# Two Helices Against Tyrosines and Leucines: Side Chains on a Sugar-Binding Domain Protein

How does a small protein hold a surface that is part grease, part hydroxyl and part charge? The target, a sugar-binding domain-containing protein from Enterococcaceae, poses that problem. Its site pairs loops rich in aromatic residues with helices that show leucine and valine. Oily side chains suit much of this surface, but polar groups left without a partner carry a cost. Every structure here, and every effect on binding, is computed rather than measured.

Target sequence: MKISEDRRKMLKIVTMYYEQGLTQAIIARKMGISRPVISKILQQAKESGIVSISIKDESAYAVELGLRIETKYQLDDVIVIPTNEQKQPQTIKREVSQIAAFYLKERLEIGMNIGLSWGTTLADMIDEMPYCSFPTINVSPLVGGISSEHLYFDTNHLVFRLAEKLNSRCQYFYAPALAESIELADVLNKTNLVGNALEQAKKVDFAIIGVGNPNESSTWKQLGYIEEKELQIIKETGVKGDAVASLFDKNGQTVNNEISKRMLGIKVEDLVNIPDLMIIGCGKEKAESIKPLLVGKCCTILVVDQTIAEALL

Starting binder, 71 residues: DEEDSELDKLVIKVLAKNWEYMIENFAKDPEEKEEFEKEYQEFLEKVEEGASVEELEEILVEFNNKIFGDN

Predicted complex (target, then binder):
Amino acid sequence: MKISEDRRKMLKIVTMYYEQGLTQAIIARKMGISRPVISKILQQAKESGIVSISIKDESAYAVELGLRIETKYQLDDVIVIPTNEQKQPQTIKREVSQIAAFYLKERLEIGMNIGLSWGTTLADMIDEMPYCSFPTINVSPLVGGISSEHLYFDTNHLVFRLAEKLNSRCQYFYAPALAESIELADVLNKTNLVGNALEQAKKVDFAIIGVGNPNESSTWKQLGYIEEKELQIIKETGVKGDAVASLFDKNGQTVNNEISKRMLGIKVEDLVNIPDLMIIGCGKEKAESIKPLLVGKCCTILVVDQTIAEALL
Amino acid sequence: DEEDSELDKLVIKVLAKNWEYMIENFAKDPEEKEEFEKEYQEFLEKVEEGASVEELEEILVEFNNKIFGDN
Repeated sequence: MKISEDRRKMLKIVTMYYEQGLTQAIIARKMGISRPVISKILQQAKESGIVSISIKDESAYAVELGLRIETKYQLDDVIVIPTNEQKQPQTIKREVSQIAAFYLKERLEIGMNIGLSWGTTLADMIDEMPYCSFPTINVSPLVGGISSEHLYFDTNHLVFRLAEKLNSRCQYFYAPALAESIELADVLNKTNLVGNALEQAKKVDFAIIGVGNPNESSTWKQLGYIEEKELQIIKETGVKGDAVASLFDKNGQTVNNEISKRMLGIKVEDLVNIPDLMIIGCGKEKAESIKPLLVGKCCTILVVDQTIAEALL
Repeated sequence: DEEDSELDKLVIKVLAKNWEYMIENFAKDPEEKEEFEKEYQEFLEKVEEGASVEELEEILVEFNNKIFGDN
């Protein structure tokens, strides 16, 4: 029996993705094959049994942590990914992303409205989504775009990629997530395109968001959108986290400072009106920023690693 | 006024950047991309003609519906 060229290509792609940790975009470039084709090949490898993905939720401890968090914060579901010294951070992030993708896939419905924020964990989740067909689903951005230089985790791109995988419709947010000035943000908020995007974002049935901790690591500063003086404003005004278009305090309430006035998208106060909100996160530093949103009672589903779960208790 | 005109120019730049981003990333093949670029040139002509932000928004909505569909 000879190995076909198609099977050899599949094994090569599977090895690059699962064993070497390359992104689908890098694999696509190396193989001279489009990213959608790479994604379909990875899906086929799982379906054919060449790749078996098992999520070893063997720790009764992780399940028990999840149940305690569900009770403490009155959430609908909490999934805790076990950690140990043998797991690398990128492996844990992939496992969180995989279970979040599975959770969403099992709850897809005809005519559903899905909302997305931005971030690398959310990008990983979308990479793990299978191709399927829900043409009446609509995917909407909850916040403005980040940058074409950071396409992998940009809000509008994530929305488009998920819609591509679902064979669904999507919306576009015609503004940056962080405007260069308060005046520009104010004018953009008055446009019909931004107003329509905000109305669509407020109508979503199921939202998936990440949460940032600007006091430990500021993605905004790392991307060059804010300077050290602006980071100091964040610290001085009692900010505990960022999510969607809000910097929020320990009570999950938007802090109205010079930075927050430049943000475009829905606010954390809008999240309580969304029937199902999934928060995803990795790394213990995120717990300080997730907890206020749980206290604010906007979260219904939480998918996090064990270090976050332990810090929430 | 003159300050409002400067802000309108910034809004138009934001709309144009988003249009370019959409053409670059959402066209399914080079032929569709070229078609979208032609529509973008018509948008830029309207900017040169002094169209209002509201008029430019309407043009972009029509284009958006071609890429993403209604609803």

The binder meets the target through helix 1 and helix 3. On helix 1, L7, V11 and V14 lie against the target's helical E183, V187 and L188, while N18, Y21, M22 and F26 face its loops, including Y172 and Y174. On helix 3, E57, L60, V61, N64 and F68 run from the target's N192 and L193 to its F160 and C170. The parent sequence is always the best design so far, and each trial is compared with it.

## The far end of helix 3, and its first contact

Trial 1. Would F to L at position 68 disrupt binding to the target? F68 sits near the end of helix 3, against the target's F160, C170 and Y172.

Prediction: Yes, binding is badly disrupted, and F68 stays. The model offers no trustworthy placement for L68, so its contacts cannot be read. Leucine is oily but not aromatic, and the likely loss is the ring that faced F160 and Y172.

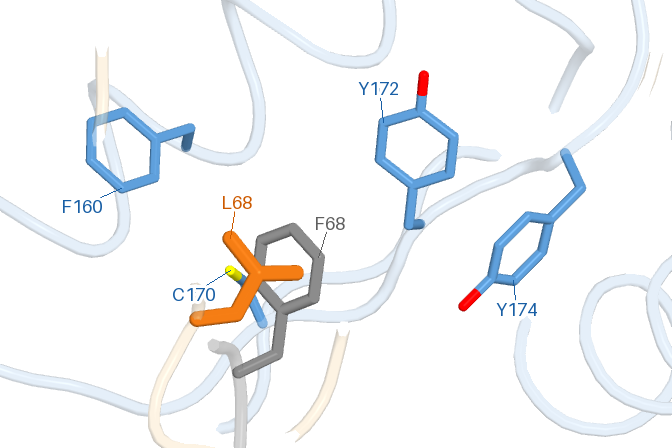
F to L at position 68, with the old side chain gray, the new one orange and the target's F160, C170, Y172 and Y174 blue. These views use one predicted model apiece and draw its polar contacts as dashes; the discussion ignores those that don't recur across predictions.

Trial 2. In terms of binding, is the E to I at position 57 variant an improvement or a regression over the parent sequence? E57, on helix 3, touches the target's T191 and L193, and its side chain hydrogen-bonds to the backbone of N192.

Prediction: A regression, and a large one, so E57 stays. Again no dependable pose emerges. Isoleucine cannot make the side-chain hydrogen bond to N192, which probably contributes.

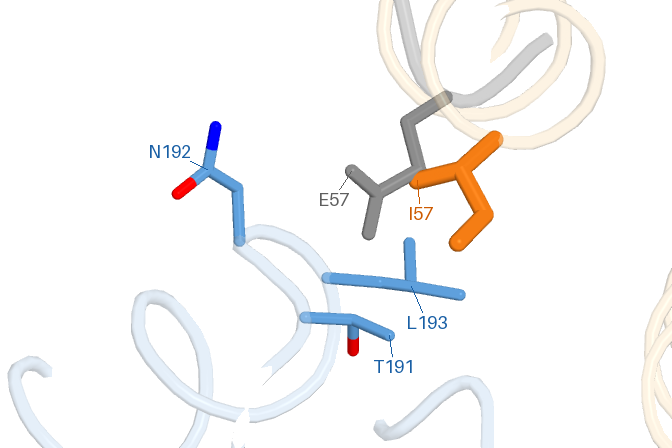
E to I at position 57, near the target's T191, N192 and L193.

Trial 3. Do Y to F at position 21, N to H at position 25, F to L at position 68 and D to G at position 70 together favour binding or disfavour it? On helix 1, Y21 touches the target's S148, L151 and Y172 and hydrogen-bonds to D154, while N25 meets L151. F68 has the contacts described above, and D70, in the tail, only grazes R169.

Prediction: They disfavour it, clearly though not drastically, and none is kept. F21 keeps its packing but loses the bond to D154; H25 adds S148; L68 merely brushes Y172; G70 holds nothing steadily. The shrunken contact at position 68 is a plausible cause, but the group cannot assign blame.

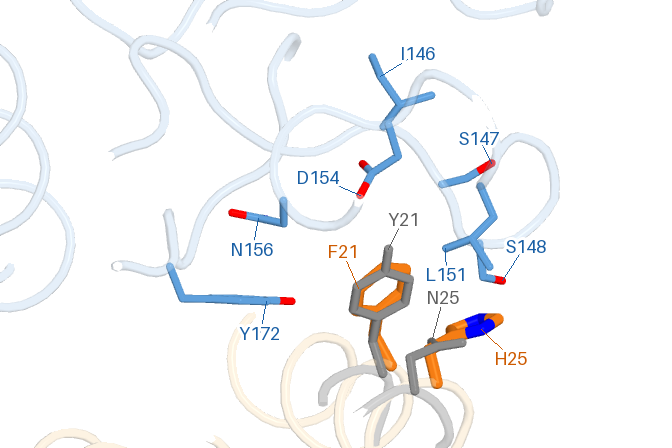
Y to F at position 21 and N to H at position 25, near target residues including S148, L151, D154 and Y172.

## Position 60, between Y174 and L193

Trial 4. Would L to M at position 60 disrupt binding? L60, on helix 3, packs against the target's Y174 and L193.

Prediction: No, binding looks undisturbed, but with no gain the parent sequence keeps L60. M60 touches the same two residues, as might be expected of another oily side chain of similar size.

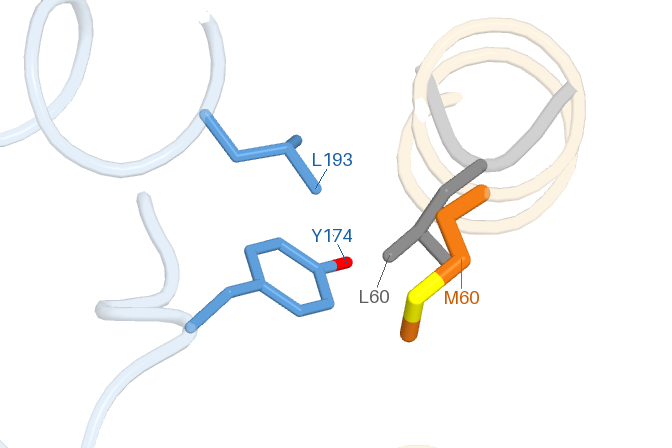
L to M at position 60, beside the target's Y174 and L193.

Trial 5. Is the L to A at position 60 variant an improvement or a regression? The starting contacts are the same: the target's Y174 and L193.

Prediction: Neither; it performs on par, and L60 stays. A60 is small and only skims those two residues. Elsewhere, the binder's F26 picks up the target's N156, which may offset some of the loss.

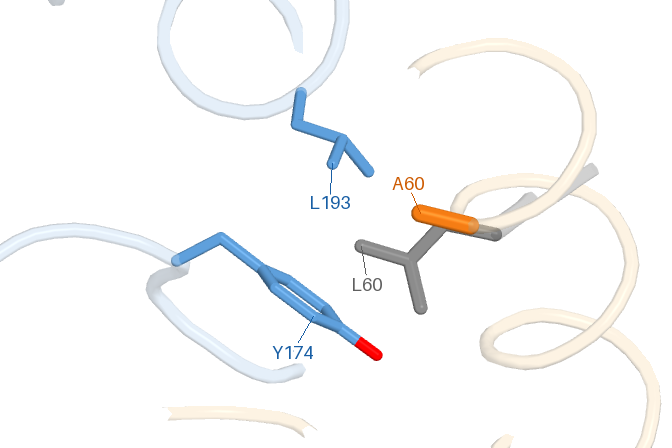
L to A at position 60, beside the target's Y174 and L193.

Trial 6. Do Y to N at position 21, L to Y at position 60, D to E at position 70 and N to D at position 71 favour binding or disfavour it? Y21 and L60 hold their usual contacts. In the tail, D70 and N71 graze the target's R169, and N71 also grazes Q171.

Prediction: They strongly disfavour it, and the parent sequence is unchanged. No reliable pose remains to show new contacts. Asparagine lacks the aromatic ring of Y21, a likely weakness, though the trial cannot separate it from the other three changes.

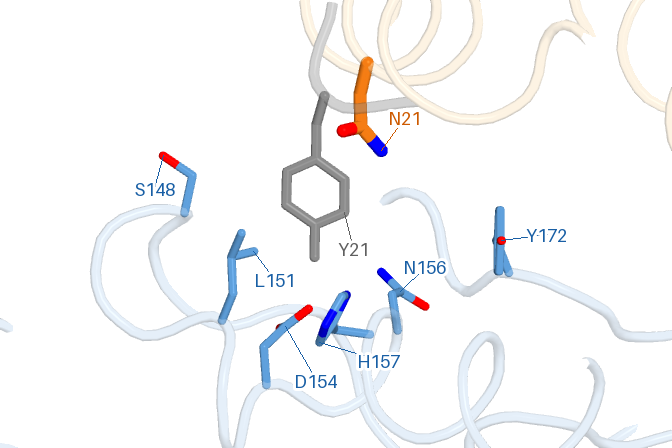
Y to N at position 21, near target residues including S148, L151, D154 and Y172.

## The middle of helix 1

Trial 7. Would L to V at position 15 disrupt binding? L15 lies midway along helix 1 and barely reaches the target's L193.

Prediction: Yes, severely, so L15 stays. The variant has no confidently placed interface. Valine is a little smaller, but so slight an original contact does not explain so large a loss.

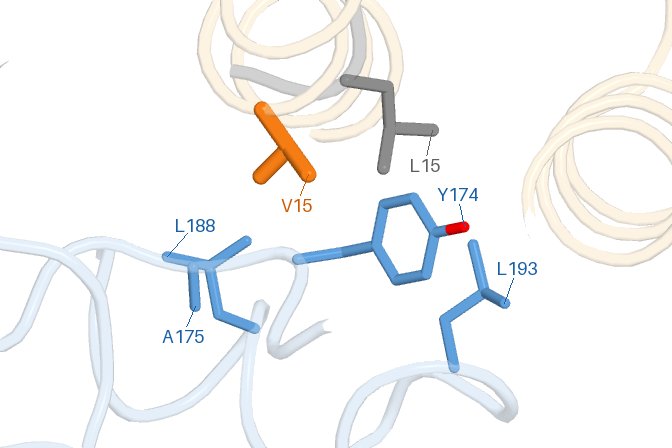
L to V at position 15, with the variant laid onto the earlier design's pose near the target's Y174, A175, L188 and L193.

Trial 8. Is the variant with V to T at position 11, E to I at position 57, L to F at position 60 and F to P at position 68 an improvement or a regression? V11, on helix 1, packs on the target's V187 and L188; the other three hold their helix 3 contacts.

Prediction: A regression, again large, and nothing is carried forward. The new side chains have no dependable positions. The group includes E to I at position 57, which is predicted to be very harmful alone; the shares of the others stay unknown.

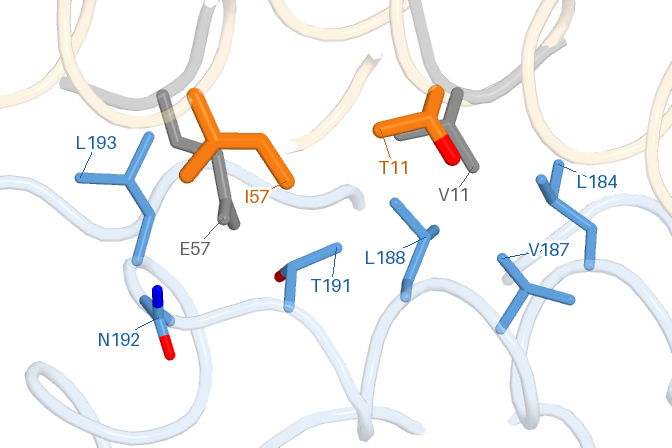
V to T at position 11 and E to I at position 57, with the variant laid onto the earlier design's pose near target residues including V187, L188 and N192.

Trial 9. Does L to Y at position 15 favour binding or disfavour it? The old leucine has only its faint touch on the target's L193.

Prediction: Favours it, by a clear margin, and Y15 joins the parent sequence. Y15 now packs properly on L193, while E57 gives up its contact with T191. Tyrosine's larger side chain probably covers more of the leucine.

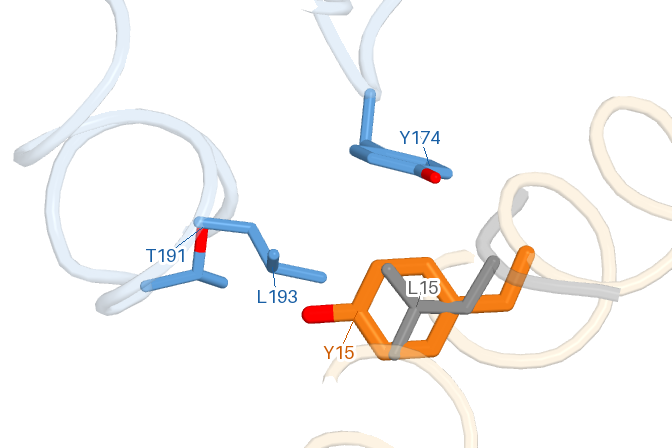
L to Y at position 15, near the target's Y174, T191 and L193.

## Helix 1 where it faces the loops

Trial 10. Would Y to K at position 21 disrupt binding? In the current parent sequence, Y21 packs on the target's S148, L151, D154 and Y172 and hydrogen-bonds to D154.

Prediction: Yes, drastically, so Y21 stays. K21 keeps none of those contacts and instead hydrogen-bonds to the backbone of the target's I146. Opposite charge might have suggested a pairing with D154, but none appears, and the lost aromatic packing is the likelier cost.

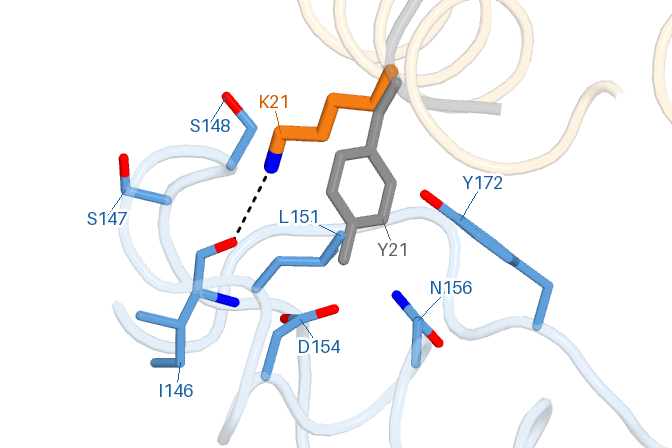
Y to K at position 21, near target residues including I146, S148, L151, D154 and Y172.

Trial 11. Is the M to Q at position 22 variant an improvement or a regression? M22 packs on the target's Y172 and Y174.

Prediction: An improvement, and Q22 is carried forward. Q22 still packs on both tyrosines and adds a hydrogen bond to Y174. F26 also gains N156, and E57 recovers T191. A polar side chain that can bond to a tyrosine while lying against it probably suits this spot better than a purely oily one.

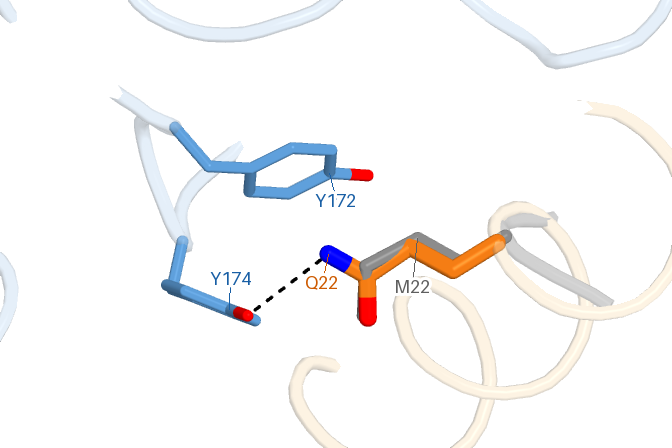
M to Q at position 22, against the target's Y172 and Y174.

## Both helices together

Trial 12. Do L to Q at position 10, V to I at position 14, V to G at position 61 and G to N at position 69 favour binding or disfavour it? On helix 1, L10 packs on the target's L184, and V14 on P176 and L188. On helix 3, V61 packs on L193, and G69 has no steady contact.

Prediction: They favour it, clearly, and all four enter the parent sequence. Q10 keeps L184, I14 adds it, and G61 retains only a trace of L193. The backbone of N69 hydrogen-bonds to R169, and N69 also bonds to Q171. L7 gains L184, while V11 loses V187. Isoleucine's extra size may explain its added contact, but the trial does not show which change earns the gain.

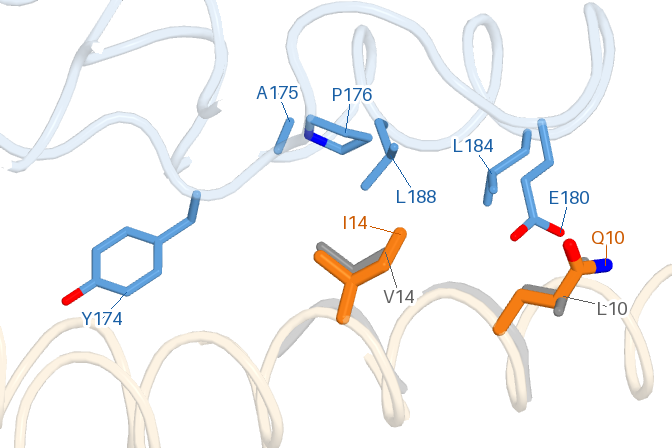
V to I at position 14 and L to Q at position 10, near target residues including P176, L184 and L188.

Trial 13. Would L to K at position 7, V to A at position 11, N to G at position 25 and N to Q at position 69 disrupt binding? L7 packs on the target's E183, L184 and V187, V11 on L188, and N25 on L151; N69 has the hydrogen bonds just described.

Prediction: Yes, very strongly, and the parent sequence stands. The binder shifts to a different pose. K7 just grazes K190 and T191, A11 has only faint contacts, G25 holds nothing steadily, and Q69 loses both bonds. Trading oily L7 for a charged lysine may hurt, but no single change can be blamed.

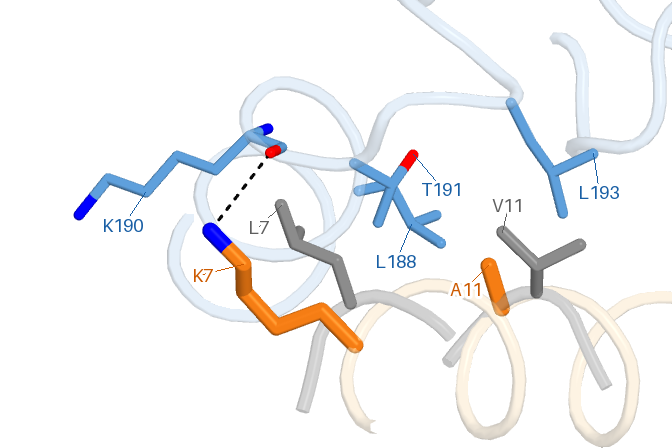
L to K at position 7 and V to A at position 11, with the old binder laid onto the new pose near the target's L188, K190, T191 and L193.

Trial 14. Is the Y to F at position 21 variant an improvement or a regression? Y21 packs on the target's S148, L151 and D154 and hydrogen-bonds to D154.

Prediction: Neither; the two score alike, and Y21 stays. F21 keeps all the packing and loses only the hydrogen bond. The aromatic ring therefore seems to matter more here than the hydroxyl.

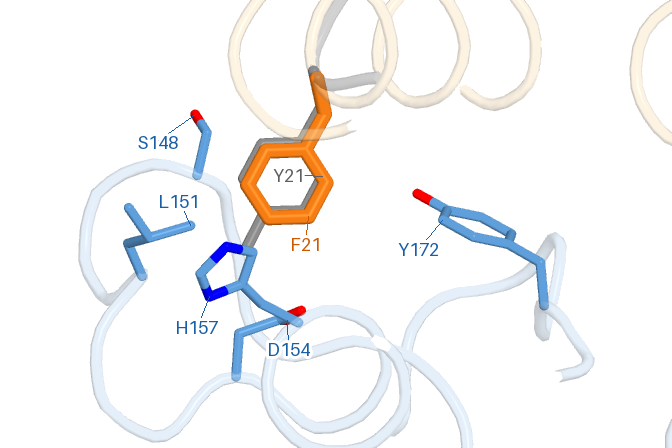
Y to F at position 21, near the target's S148, L151, D154, H157 and Y172.

Trial 15. Do L to F at position 7, Y to V at position 15, Q to H at position 22 and N to M at position 69 favour binding or disfavour it? L7 packs on the target's E183, L184 and V187, and Y15 on L193; Q22 and N69 bring their hydrogen bonds to Y174, R169 and Q171.

Prediction: They disfavour it, heavily, and none is kept. No trustworthy pose survives. Valine is much smaller than Y15 and may leave L193 less covered, but the four changes cannot be told apart.

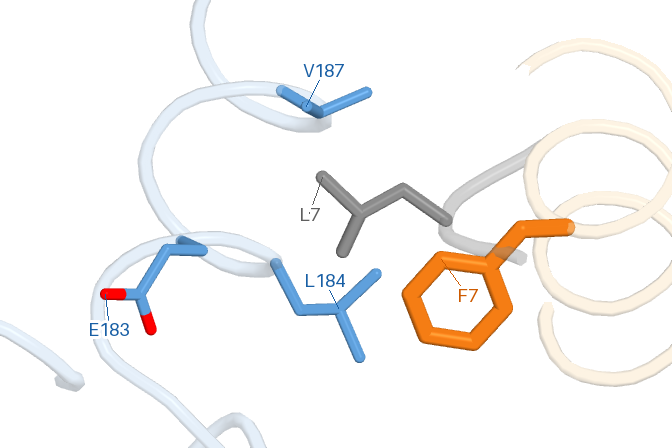
L to F at position 7, with the variant laid onto the earlier design's pose near the target's E183, L184 and V187.

## What this target wants from a binder

The best design is the one from trial 12, predicted to bind far better than the start. It carries Q10, I14, Y15, Q22, G61 and N69.

Final binder: DEEDSELDKQVIKIYAKNWEYQIENFAKDPEEKEEFEKEYQEFLEKVEEGASVEELEEILGEFNNKIFNDN

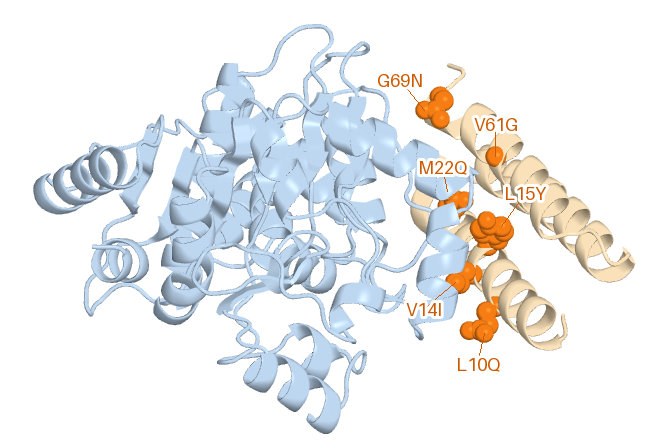
The whole final complex, with the target pale blue, the binder pale orange and the side chains that differ from the start shown as orange spheres.

The predictions favor an aromatic residue at position 68, facing the target's Y172 and C170, since leucine there is costly even alone. They favor another at position 21: phenylalanine matches tyrosine, while lysine fails. Position 57 calls for glutamate over isoleucine, in keeping with its side-chain bond to the backbone of N192. Position 15 rewards tyrosine against L193 and penalizes valine, though the size of the valine loss is unexplained. Position 22 prefers glutamine, which both packs on the target's tyrosines and bonds to Y174.

Position 60 is forgiving, accepting leucine, methionine or alanine; tyrosine and phenylalanine appear only in failing groups, so their own effect is open. The changes at positions 10, 14, 61 and 69 help as a set, with individual credit unresolved. L7 and V11 supply oily contact to the target's helices, and replacing them coincides with large losses, but only in groups. N18 and N64, which hydrogen-bond to Y172 and Y174, are never varied, so their importance is only an inference from the contacts.

What to avoid, then, is losing the aromatic ring at position 21 or 68, putting isoleucine at 57, or shrinking position 15 to valine. A matching charge near D154 is no substitute for a side chain that packs well.